# Walking a Helical Binder Across a Transcriptional Regulator

Let's begin with the surface this binder covers. The target is a transcriptional regulator from Actinomycetes, and the sequence here may be one domain of it. The site is built from helical residues in two stretches of the chain. The first runs from P28 to R46 and the second from Q76 to A84.

Three kinds of chemistry meet there. E29 and E33 give the target an acidic patch. R46, K80 and K82 supply positive charge. Between them lies a greasy, small-featured area made by G36, M40, L83 and A84.

Target sequence: MRAGGAPVKERTRDTARDTARSPETLSPELLQEAAGRFGMLAATMRLHMVWVLAQGEQDVSSLAERVGGTVPAVSQHLAKLKLAGLVRSRREGRHQVYVVDDPHVAAIVAQMVAHLQGDPVEAAPVRGLGA

The binder is an 87-residue miniprotein, and this is the design we start from.

Starting binder sequence: QFFFFFFGGHPTPDQVRALLRRLYERNPGDQDLIQKLIDLIEQVIQQGDKSLLQEIFDIMQEFVQRNPDREDRRYLLLIALFLDDID

Predicted starting complex, target first:
């Protein structure tokens, strides 16, 4: 990574900054964080699990049934998704309940699915926003 | 130095060792937990013992529950990508 270039830095050798001329570039650290999360979603089973969890919370047994996996395999995938910060869990009684409650995570998956399904468009949603 | 010049998809074993050492140094209150993680991951790297992977992920989840800061979470994610590739 020579692009990261002595990564930190650059503080201020620069003159008066100009925010309008220099749109943000993404830091190498943010790129690694984002790429890592997409890497965890790039497994078919994990993507399916996030899709299901974005629509409603599940315990492991219910999730395994819905995605067609075994409880041990789904449990291991949940551990990876939690590590990536893509799902959360909480205890309810004797069960762990898993949820995708970050609207950004839910939107990423939902929009990719909608894009691939060619969602029937009632009207371009953007047109309806008061333009 | 602490640069990681890879980068196709996941770190190399030596980079994983460097990430683990940084995690250890940055978290003096969790060094016992991180040392267990180091020892188990080293066994996976040296011996290929994939039976240890579930225990490794359980320890990583315990560490995440302690709410590590953003840089430590990035290190954990990179380590997890390495482990997912060998799983």
């Amino acid at each position: 990574m020579r692009a990261g270039g002595a990564p930190v830095k650059e503080r201020t050798r620069d003159t008066a900054r100009d925010t309008a001329r220099s749109p943000e570039t993404l830091s190498p650290e943010l790129l690694q964080e984002a790429a890592g999360r997409f890497g965890m979603l790039a497994a078919t089973m994990r993507l399916h699990m996030v899709w299901v969890l974005a629509q409603g919370e599940q315990d492991v047994s219910s999730l395994a049934e819905r995605v067609g996996g075994t409880v041990p395999a789904v449990s291991q995938h949940l551990a990876k998704l939690k590590l990536a910060g893509l799902v959360r869990s909480r205890r309810e009684g004797r069960h762990q309940v898993y949820v995708v409650d970050d609207p950004h995570v839910a939107a990423i998956v939902a929009q990719m699915v909608a894009h691939l399904q060619g969602d029937p468009v009632e009207a371009a949603p953007v047109r309806g926003l008061g333009a | 130095q602490f640069f990681f010049f890879f980068f196709g998809g996941h770190p190399t074993p030596d980079q994983v060792r460097a990430l683990l050492r940084r995690l250890y140094e940055r978290n003096p209150g969790d060094q016992d937990l991180i040392q267990k993680l180091i020892d188990l991951i080293e066994q996976v790297i040296q011996q290929g013992d994939k039976s240890l992977l579930q225990e490794i992920f359980d320890i990583m989840q315990e560490f995440v529950q302690r709410n590590p800061d953003r840089e430590d979470r990035r290190y954990l994610l990179l380590i997890a990508l390495f482990l997912d590739d060998i799983d």

Helices 3 and 4 of the binder do most of the work. On helix 3, F57 and M60 rest against the target's L83, and Q61 lies against A79. On helix 4, R70 and R74 face the acidic patch, L77 and L81 cover the area around G36, and A80 touches L83. Near the end of the chain, D84 pairs with the target's R46 and K80, and D87 also pairs with K80.

Everything that follows, structures and verdicts alike, is computed by prediction; nothing here has been measured at the bench.

In each round, one or two substitutions are made in the incumbent, the best design so far. If the new version comes out ahead, it becomes the incumbent. Try to guess each result from the heading.

## D84R

The first round changes D84, on helix 4, to arginine. This substitution is predicted to impair binding severely, and the incumbent stays.

In the incumbent, D84 forms salt bridges with the target's R46 and K80 and also lies against K80. With arginine there, the model no longer settles on a confident placement of the binder. The likely reason is charge: a positive side chain now faces two positive target residues, so attraction gives way to repulsion.

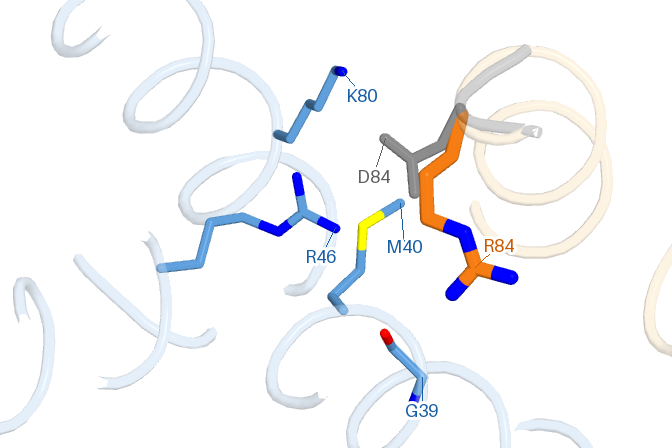
Close-up of D84R, with the variant laid onto the earlier design's pose: old side chain gray, new one orange, and target residues G39, M40, R46 and K80 blue. Here and below, any dashes link polar atoms that lie close in one sampled model; the text follows the consensus of the predictions, so the two can differ.

## R74K/L81I

Two helix 4 substitutions arrive together: R74K and L81I. The pair is inferior by the score, and neither is carried forward.

R74 starts out lying against the target's E29 and E33, with a hydrogen bond to Q32. K74 keeps both glutamates and gains a salt bridge with E29, but the bond to Q32 goes. L81 touches G36, G39 and M40, while I81 keeps only G36. Nearby, R70 loses its packing against E33, and the binder's own E71 now sits close to E29, negative near negative.

The loss of contact may outweigh the new salt bridge, but this round can't say which substitution costs more.

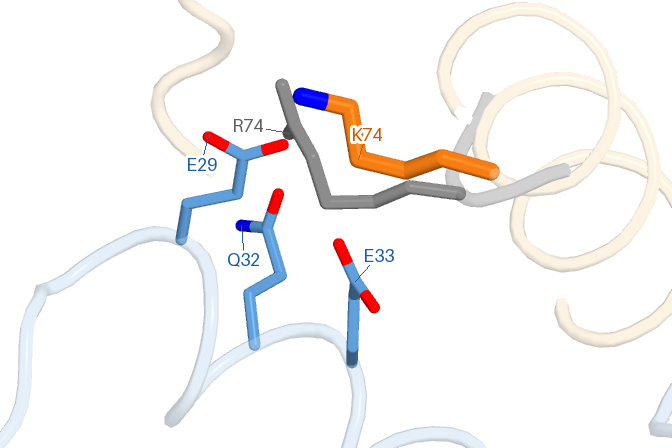
Close-up of R74K, with target residues E29, Q32 and E33.

## R70L/R74K

R74K returns, this time joined by R70L, also on helix 4. By the score this pair is far inferior, and the incumbent is unchanged.

In the incumbent, R70 packs against the target's E33 and forms a salt bridge with it, while R74 covers E29 and E33 and bonds to Q32. In the double variant, no trustworthy pose remains for either residue. Leucine has no charge to offer E33, which plausibly hurts on an acidic patch. Still, the two substitutions come as a pair, so the damage can't be assigned to R70L alone.

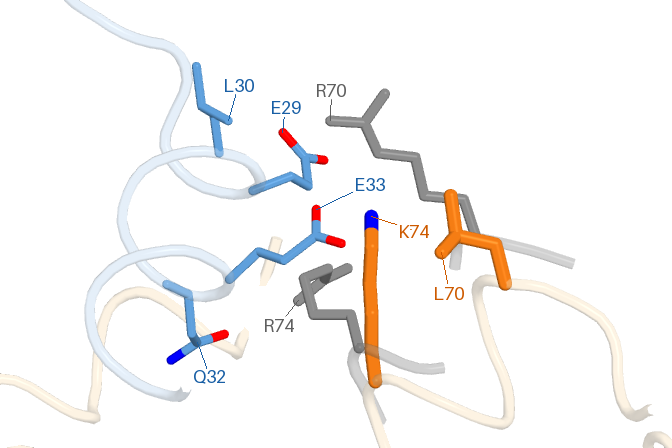
Close-up of R74K and R70L, with target residues E29, L30, Q32 and E33.

## V64L/L78A

Now one substitution on each main helix: V64L on helix 3 and L78A on helix 4. Together they are predicted to impair binding, and the incumbent holds.

V64 only grazes the target's L83, and the longer L64 makes fuller contact with it. L78 has a light touch on Q32, and A78 has no lasting contact at all. So one greasy contact grows while another disappears. The shorter alanine side chain may be what costs us, but the round doesn't separate the two effects.

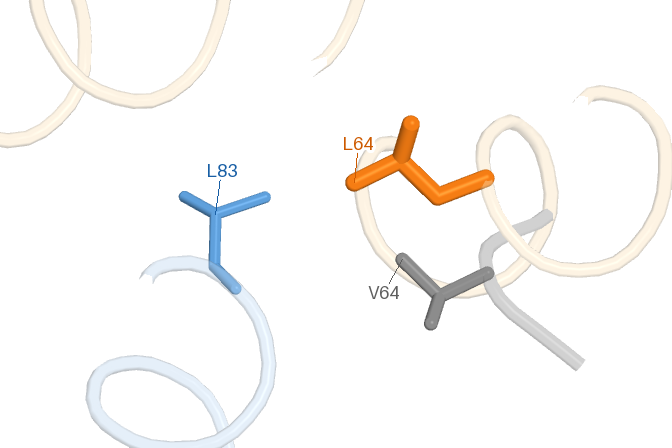
Close-up of V64L, beside target residue L83.

## M60Y

Here M60, on helix 3, becomes tyrosine. The substitution is predicted to impair binding badly, and it is dropped.

M60 lies against the target's L83. Once tyrosine replaces it, the predicted complex loses its confident arrangement. Methionine is flexible and wholly nonpolar in character, whereas tyrosine is a rigid ring with a polar hydroxyl. That bulkier, more polar group is probably a poor match for the space beside L83.

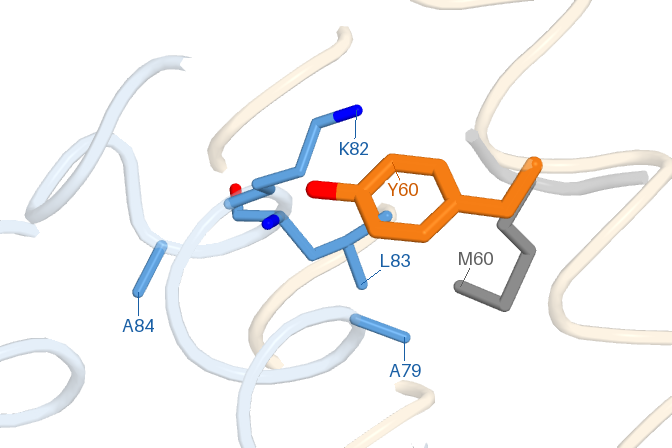
Close-up of M60Y, with the variant laid onto the earlier design's pose, and target residues A79, K82, L83 and A84.

## Q61F/R70T

This round combines Q61F on helix 3 with R70T on helix 4. The result is far inferior by the score, and both substitutions are set aside.

Q61 begins in contact with the target's A79, and R70 holds E33 through packing and a salt bridge. With both changed, the model offers no dependable pose. Threonine, like the leucine tried earlier at position 70, can't supply the positive charge that E33 had been paired with. That may explain part of the fall, but F61 is present too, and its share is unknown.

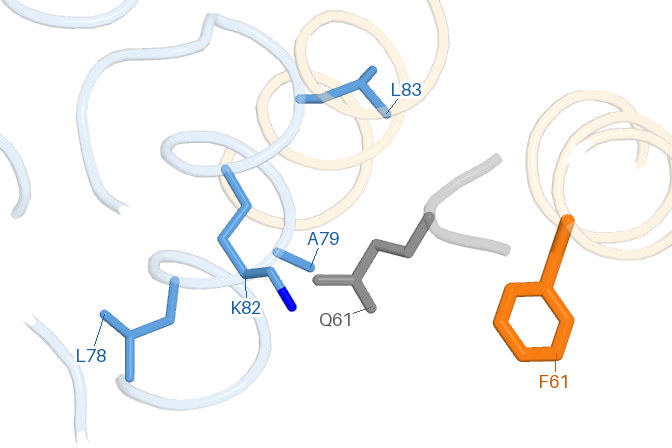
Close-up of Q61F, with the variant laid onto the earlier design's pose, and target residues L78, A79, K82 and L83.

## F2N

We move to the loop at the start of the binder, where F2 becomes asparagine. The predicted binding is essentially unchanged, and the incumbent keeps its phenylalanine.

Neither F2 nor N2 has a lasting contact with the target. Swapping a large aromatic group for a small polar one is a drastic change in chemistry, but at a position that isn't engaged it seems to matter little.

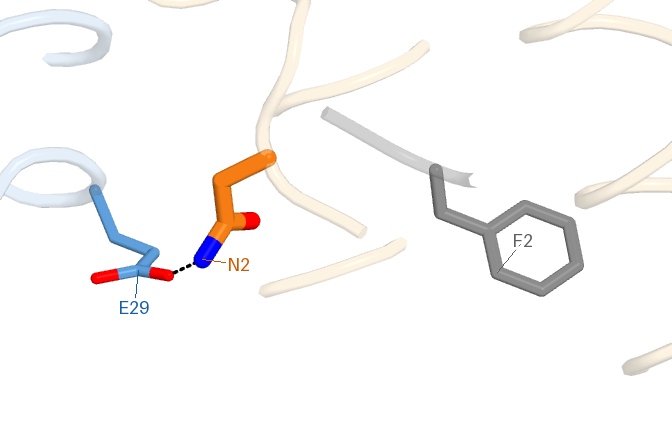
Close-up of F2N, with the old binder laid onto the new pose, near target residue E29.

## L77Y

Back on helix 4, L77 is replaced by tyrosine. This is predicted to impair binding severely, and the incumbent remains.

L77 sits in the middle of the interface, touching the target's E33, G36 and A84. With Y77, the confident pose is lost. Glycine and alanine are the smallest residues there are, and leucine lies directly against both. A larger ring carrying a hydroxyl is probably too big for so close a fit.

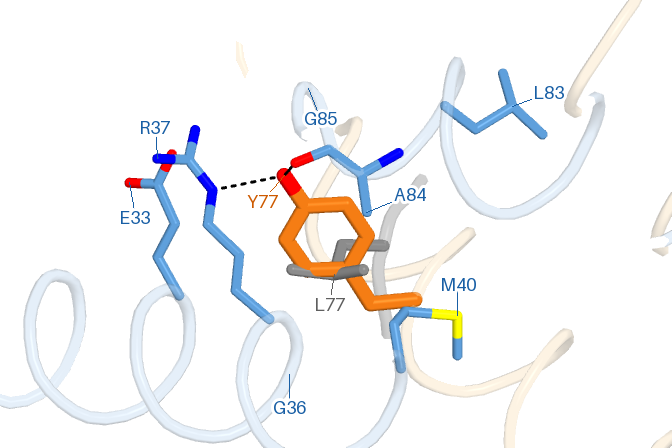
Close-up of L77Y, with target residues E33, G36, R37, M40, L83, A84 and G85.

## A80I

Further along helix 4, A80 becomes isoleucine. The substitution is predicted to improve binding, and I80 enters the incumbent.

A80 touches only the target's L83. I80 keeps that contact and adds M40. The plausible reason is simple: a larger nonpolar side chain covers more of a nonpolar surface.

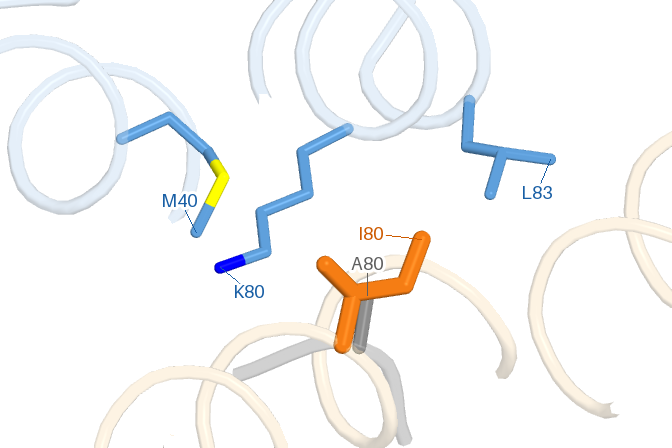
Close-up of A80I, with target residues M40, K80 and L83.

## I80V

The same position is changed again, from the new isoleucine to valine. V80 is superior by the score and replaces I80 in the incumbent.

I80 covers the target's M40 and L83. V80 keeps both and also lies against K80, while the neighboring D84 gains packing on K80 as well. Valine is slightly smaller than isoleucine yet still nonpolar. Across the three residues tried here, the predicted order is valine, then isoleucine, then alanine, which suggests that a greasy side chain of moderate size fits best.

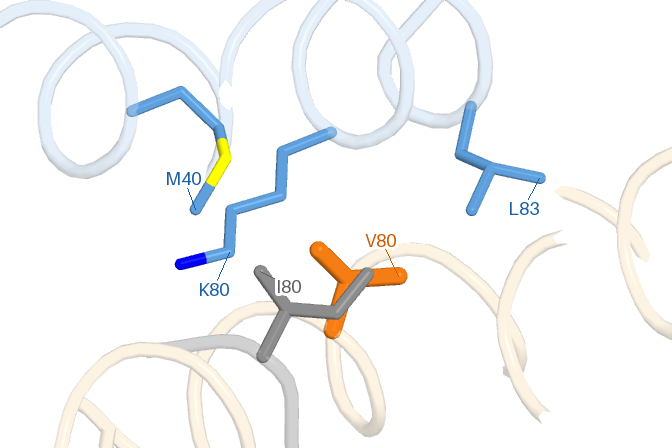
Close-up of I80V, with target residues M40, K80 and L83.

## R73K

R73, also on helix 4, becomes lysine. The score barely registers the difference, and the incumbent keeps arginine.

Neither side chain has a steady contact with the target. Elsewhere, D84 loses its packing against M40, without visible consequence in the ranking. Since the substitution also preserves the positive charge, a neutral result is unsurprising.

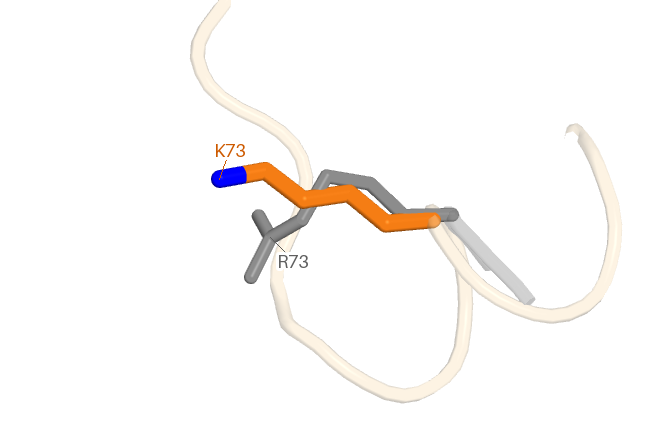
Close-up of R73K, where no target residue is close enough to be drawn.

## L81F

Next, L81 on helix 4 becomes phenylalanine. The substitution is predicted to impair binding, and leucine stays.

L81 touches the target's G36, G39 and M40. F81 keeps G36 and M40 but loses G39, and R70 loses its packing against E33. The aromatic ring is larger and stiffer than leucine, and it may fit less well against this glycine-lined surface. Here L81F acts alone, so the lower ranking belongs to this one change.

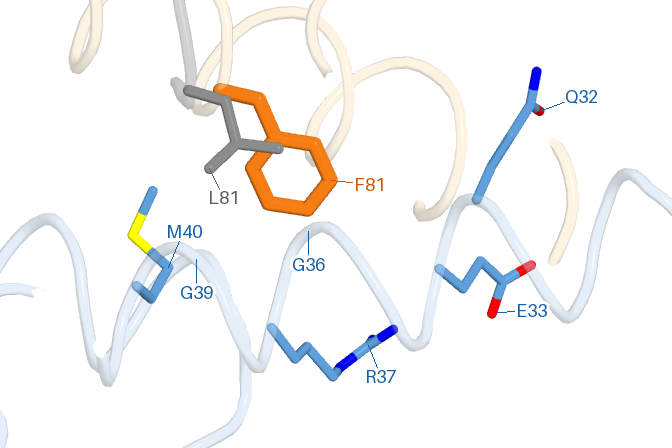
Close-up of L81F, with target residues Q32, E33, G36, R37, G39 and M40.

## L76I

L76, on helix 4, becomes isoleucine, a residue with the same atoms in a different arrangement. It is superior by the score, and I76 joins the incumbent.

L76 has no steady contact with the target, whereas I76 reaches L83. D84 again loses its packing against M40, but the design still ranks higher. The new nonpolar contact is a reasonable, though unproven, explanation.

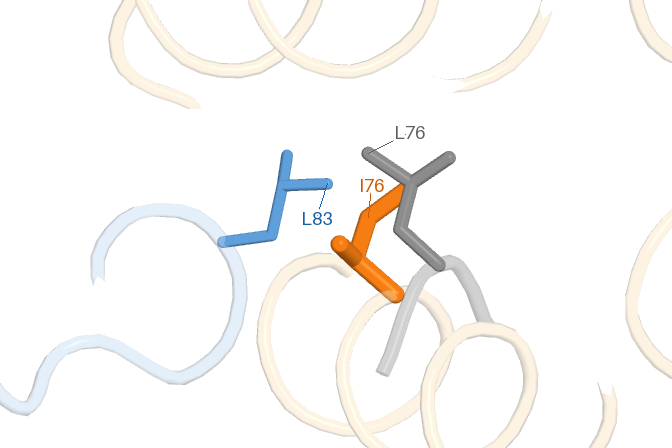
Close-up of L76I, with target residue L83.

## M60P

We return to M60 on helix 3, this time with proline. The substitution is inferior by the score, and methionine is retained.

The contacts alone would not predict this. P60 still touches the target's L83, and the neighboring Q61 gains a hydrogen bond to the backbone of A79. The cost may lie within the binder: proline disfavors the interior of a helix, and position 60 is in one.

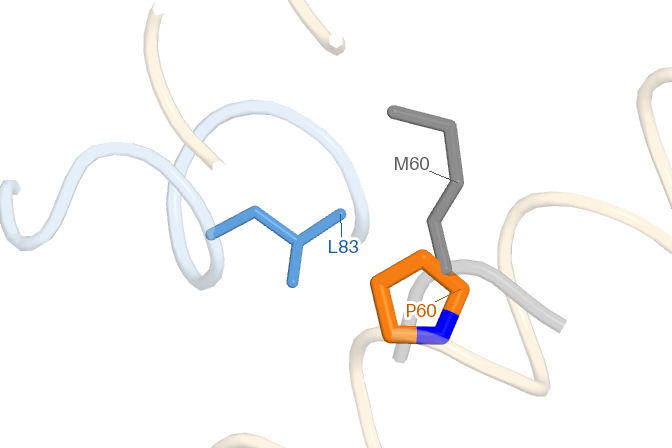
Close-up of M60P, with target residue L83.

## R26Q

This round goes to helix 1, where R26 becomes glutamine. The substitution is predicted to impair binding, and arginine stays.

Neither R26 nor Q26 has a steady contact with the target, and L81 even gains packing against G39. The contacts don't explain the loss, so it is best left as an open question.

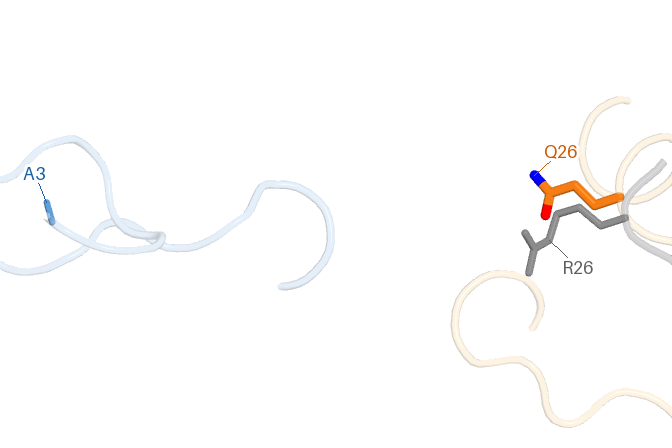
Close-up of R26Q, with target residue A3.

## N67H

N67, in the loop between helices 3 and 4, becomes histidine. The ranking stays level, and the incumbent keeps asparagine.

There is no lasting target contact before or after. As with F2N, changing a side chain outside the contact area appears to have little effect.

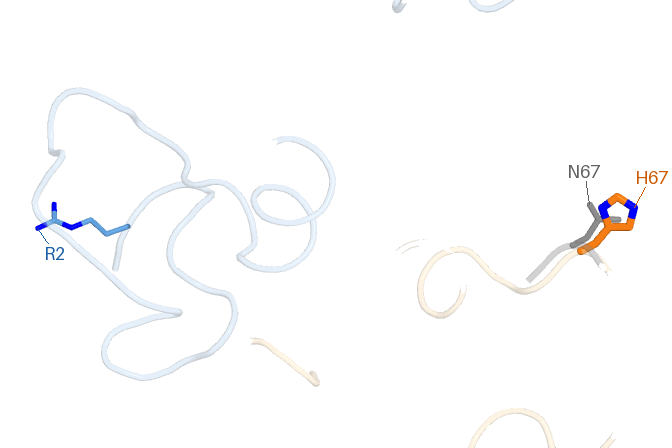
Close-up of N67H, with target residue R2.

## Q54N/Q61D

Two helix 3 substitutions come together: Q54N and Q61D. The pair is predicted to improve binding, and both enter the incumbent.

Q54 has no steady contact, while N54 forms a hydrogen bond with the target's Q76. Q61 lies against L83 in the incumbent. D61 instead packs against K82 and forms a salt bridge with it. D84 also regains its packing on M40.

An acid facing a lysine is sensible charge pairing and may well contribute. But N54 brings a new contact of its own, so the gain belongs to the pair.

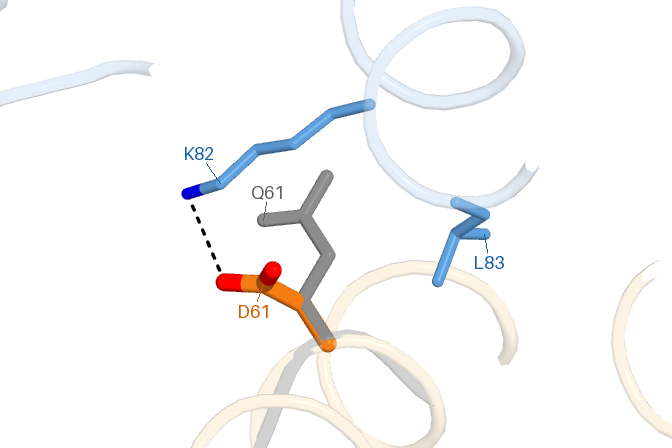
Close-up of Q61D, with the old binder laid onto the new pose, and target residues K82 and L83.

## Q1R

At the very start of the binder, in the loop, Q1 becomes arginine. Predicted binding is about the same, and the incumbent keeps glutamine.

Q1 has only a faint contact with the target's E29, and R1 forms a salt bridge with it. On paper that looks like a gain, yet the ranking doesn't move. A charged pair at the chain's end may be too mobile to add much, so a new contact is not automatically a benefit.

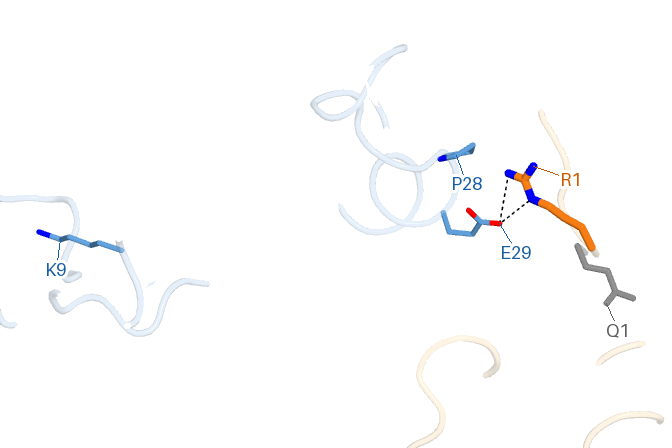
Close-up of Q1R, with target residues K9, P28 and E29.

## D84W

We come back to D84 on helix 4, now replaced by tryptophan. The substitution is far inferior by the score, and the aspartate stays.

D84 packs against the target's M40 and K80 and forms salt bridges with R46 and K80. With W84, the confident pose disappears. Tryptophan is large and uncharged, so it can't replace those salt bridges. Together with D84R, this suggests that the negative charge is what suits the spot.

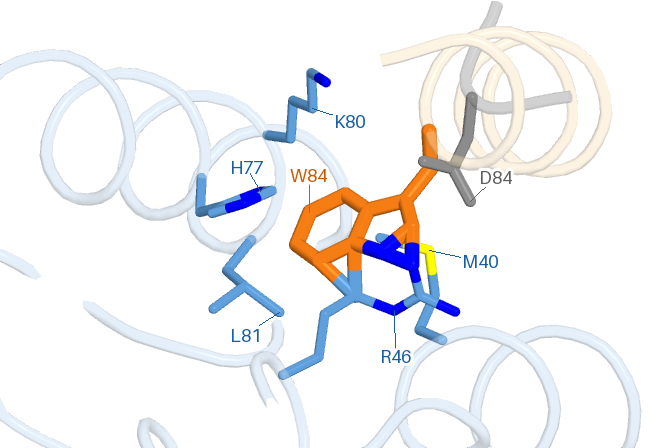
Close-up of D84W, with target residues M40, R46, H77, K80 and L81.

## The Design That Remains

That was the last round. The overall best is the incumbent from Q54N/Q61D, which differs from the start by Q54N, Q61D, L76I and A80V. It is predicted to be far superior to the starting design, with a confident interface.

Final binder sequence: QFFFFFFGGHPTPDQVRALLRRLYERNPGDQDLIQKLIDLIEQVIQQGDKSLLNEIFDIMDEFVQRNPDREDRRYILLIVLFLDDID

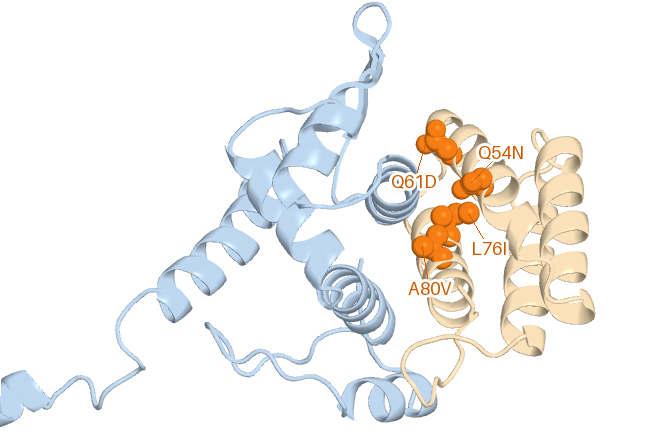
The whole final complex, with the target in pale blue, the binder in pale orange, and the side chains that differ from the start as orange spheres.

## What This Target Wants from a Binder

The predictions favor a binder that answers each part of the surface in kind.

Facing the target's positive residues, they favor acids. D84 is the clearest case, since both arginine and tryptophan there, each tested alone, are predicted to do great harm. D61, opposite K82, fits the same pattern, though it was only tested alongside N54.

Facing E29 and E33, the favored residues are arginines at 70 and 74. Every version that changes either one ranks lower, but always with a second substitution present, so this advice is softer.

Over the greasy center, the predictions favor nonpolar side chains of the right size: leucine at 77 and 81, methionine at 60, isoleucine at 76 and valine at 80. Position 80 teaches this best, because alanine covers too little and valine outranks the larger isoleucine.

What should be avoided? Aromatic replacements within the interface come first: M60Y, L77Y, L81F and D84W are each predicted to impair binding on their own. Proline at 60 also ranks lower, even though its contact with L83 survives. Positive charge opposite R46 and K80 is another clear hazard.

Finally, changes away from the contact area, such as F2N, R73K and N67H, tend to be neutral, but R26Q warns that this is no guarantee. And contact lists have limits: Q1R gains a salt bridge without a better ranking. The predictions reward side chains that match the surface in charge and size, more than contacts simply added up.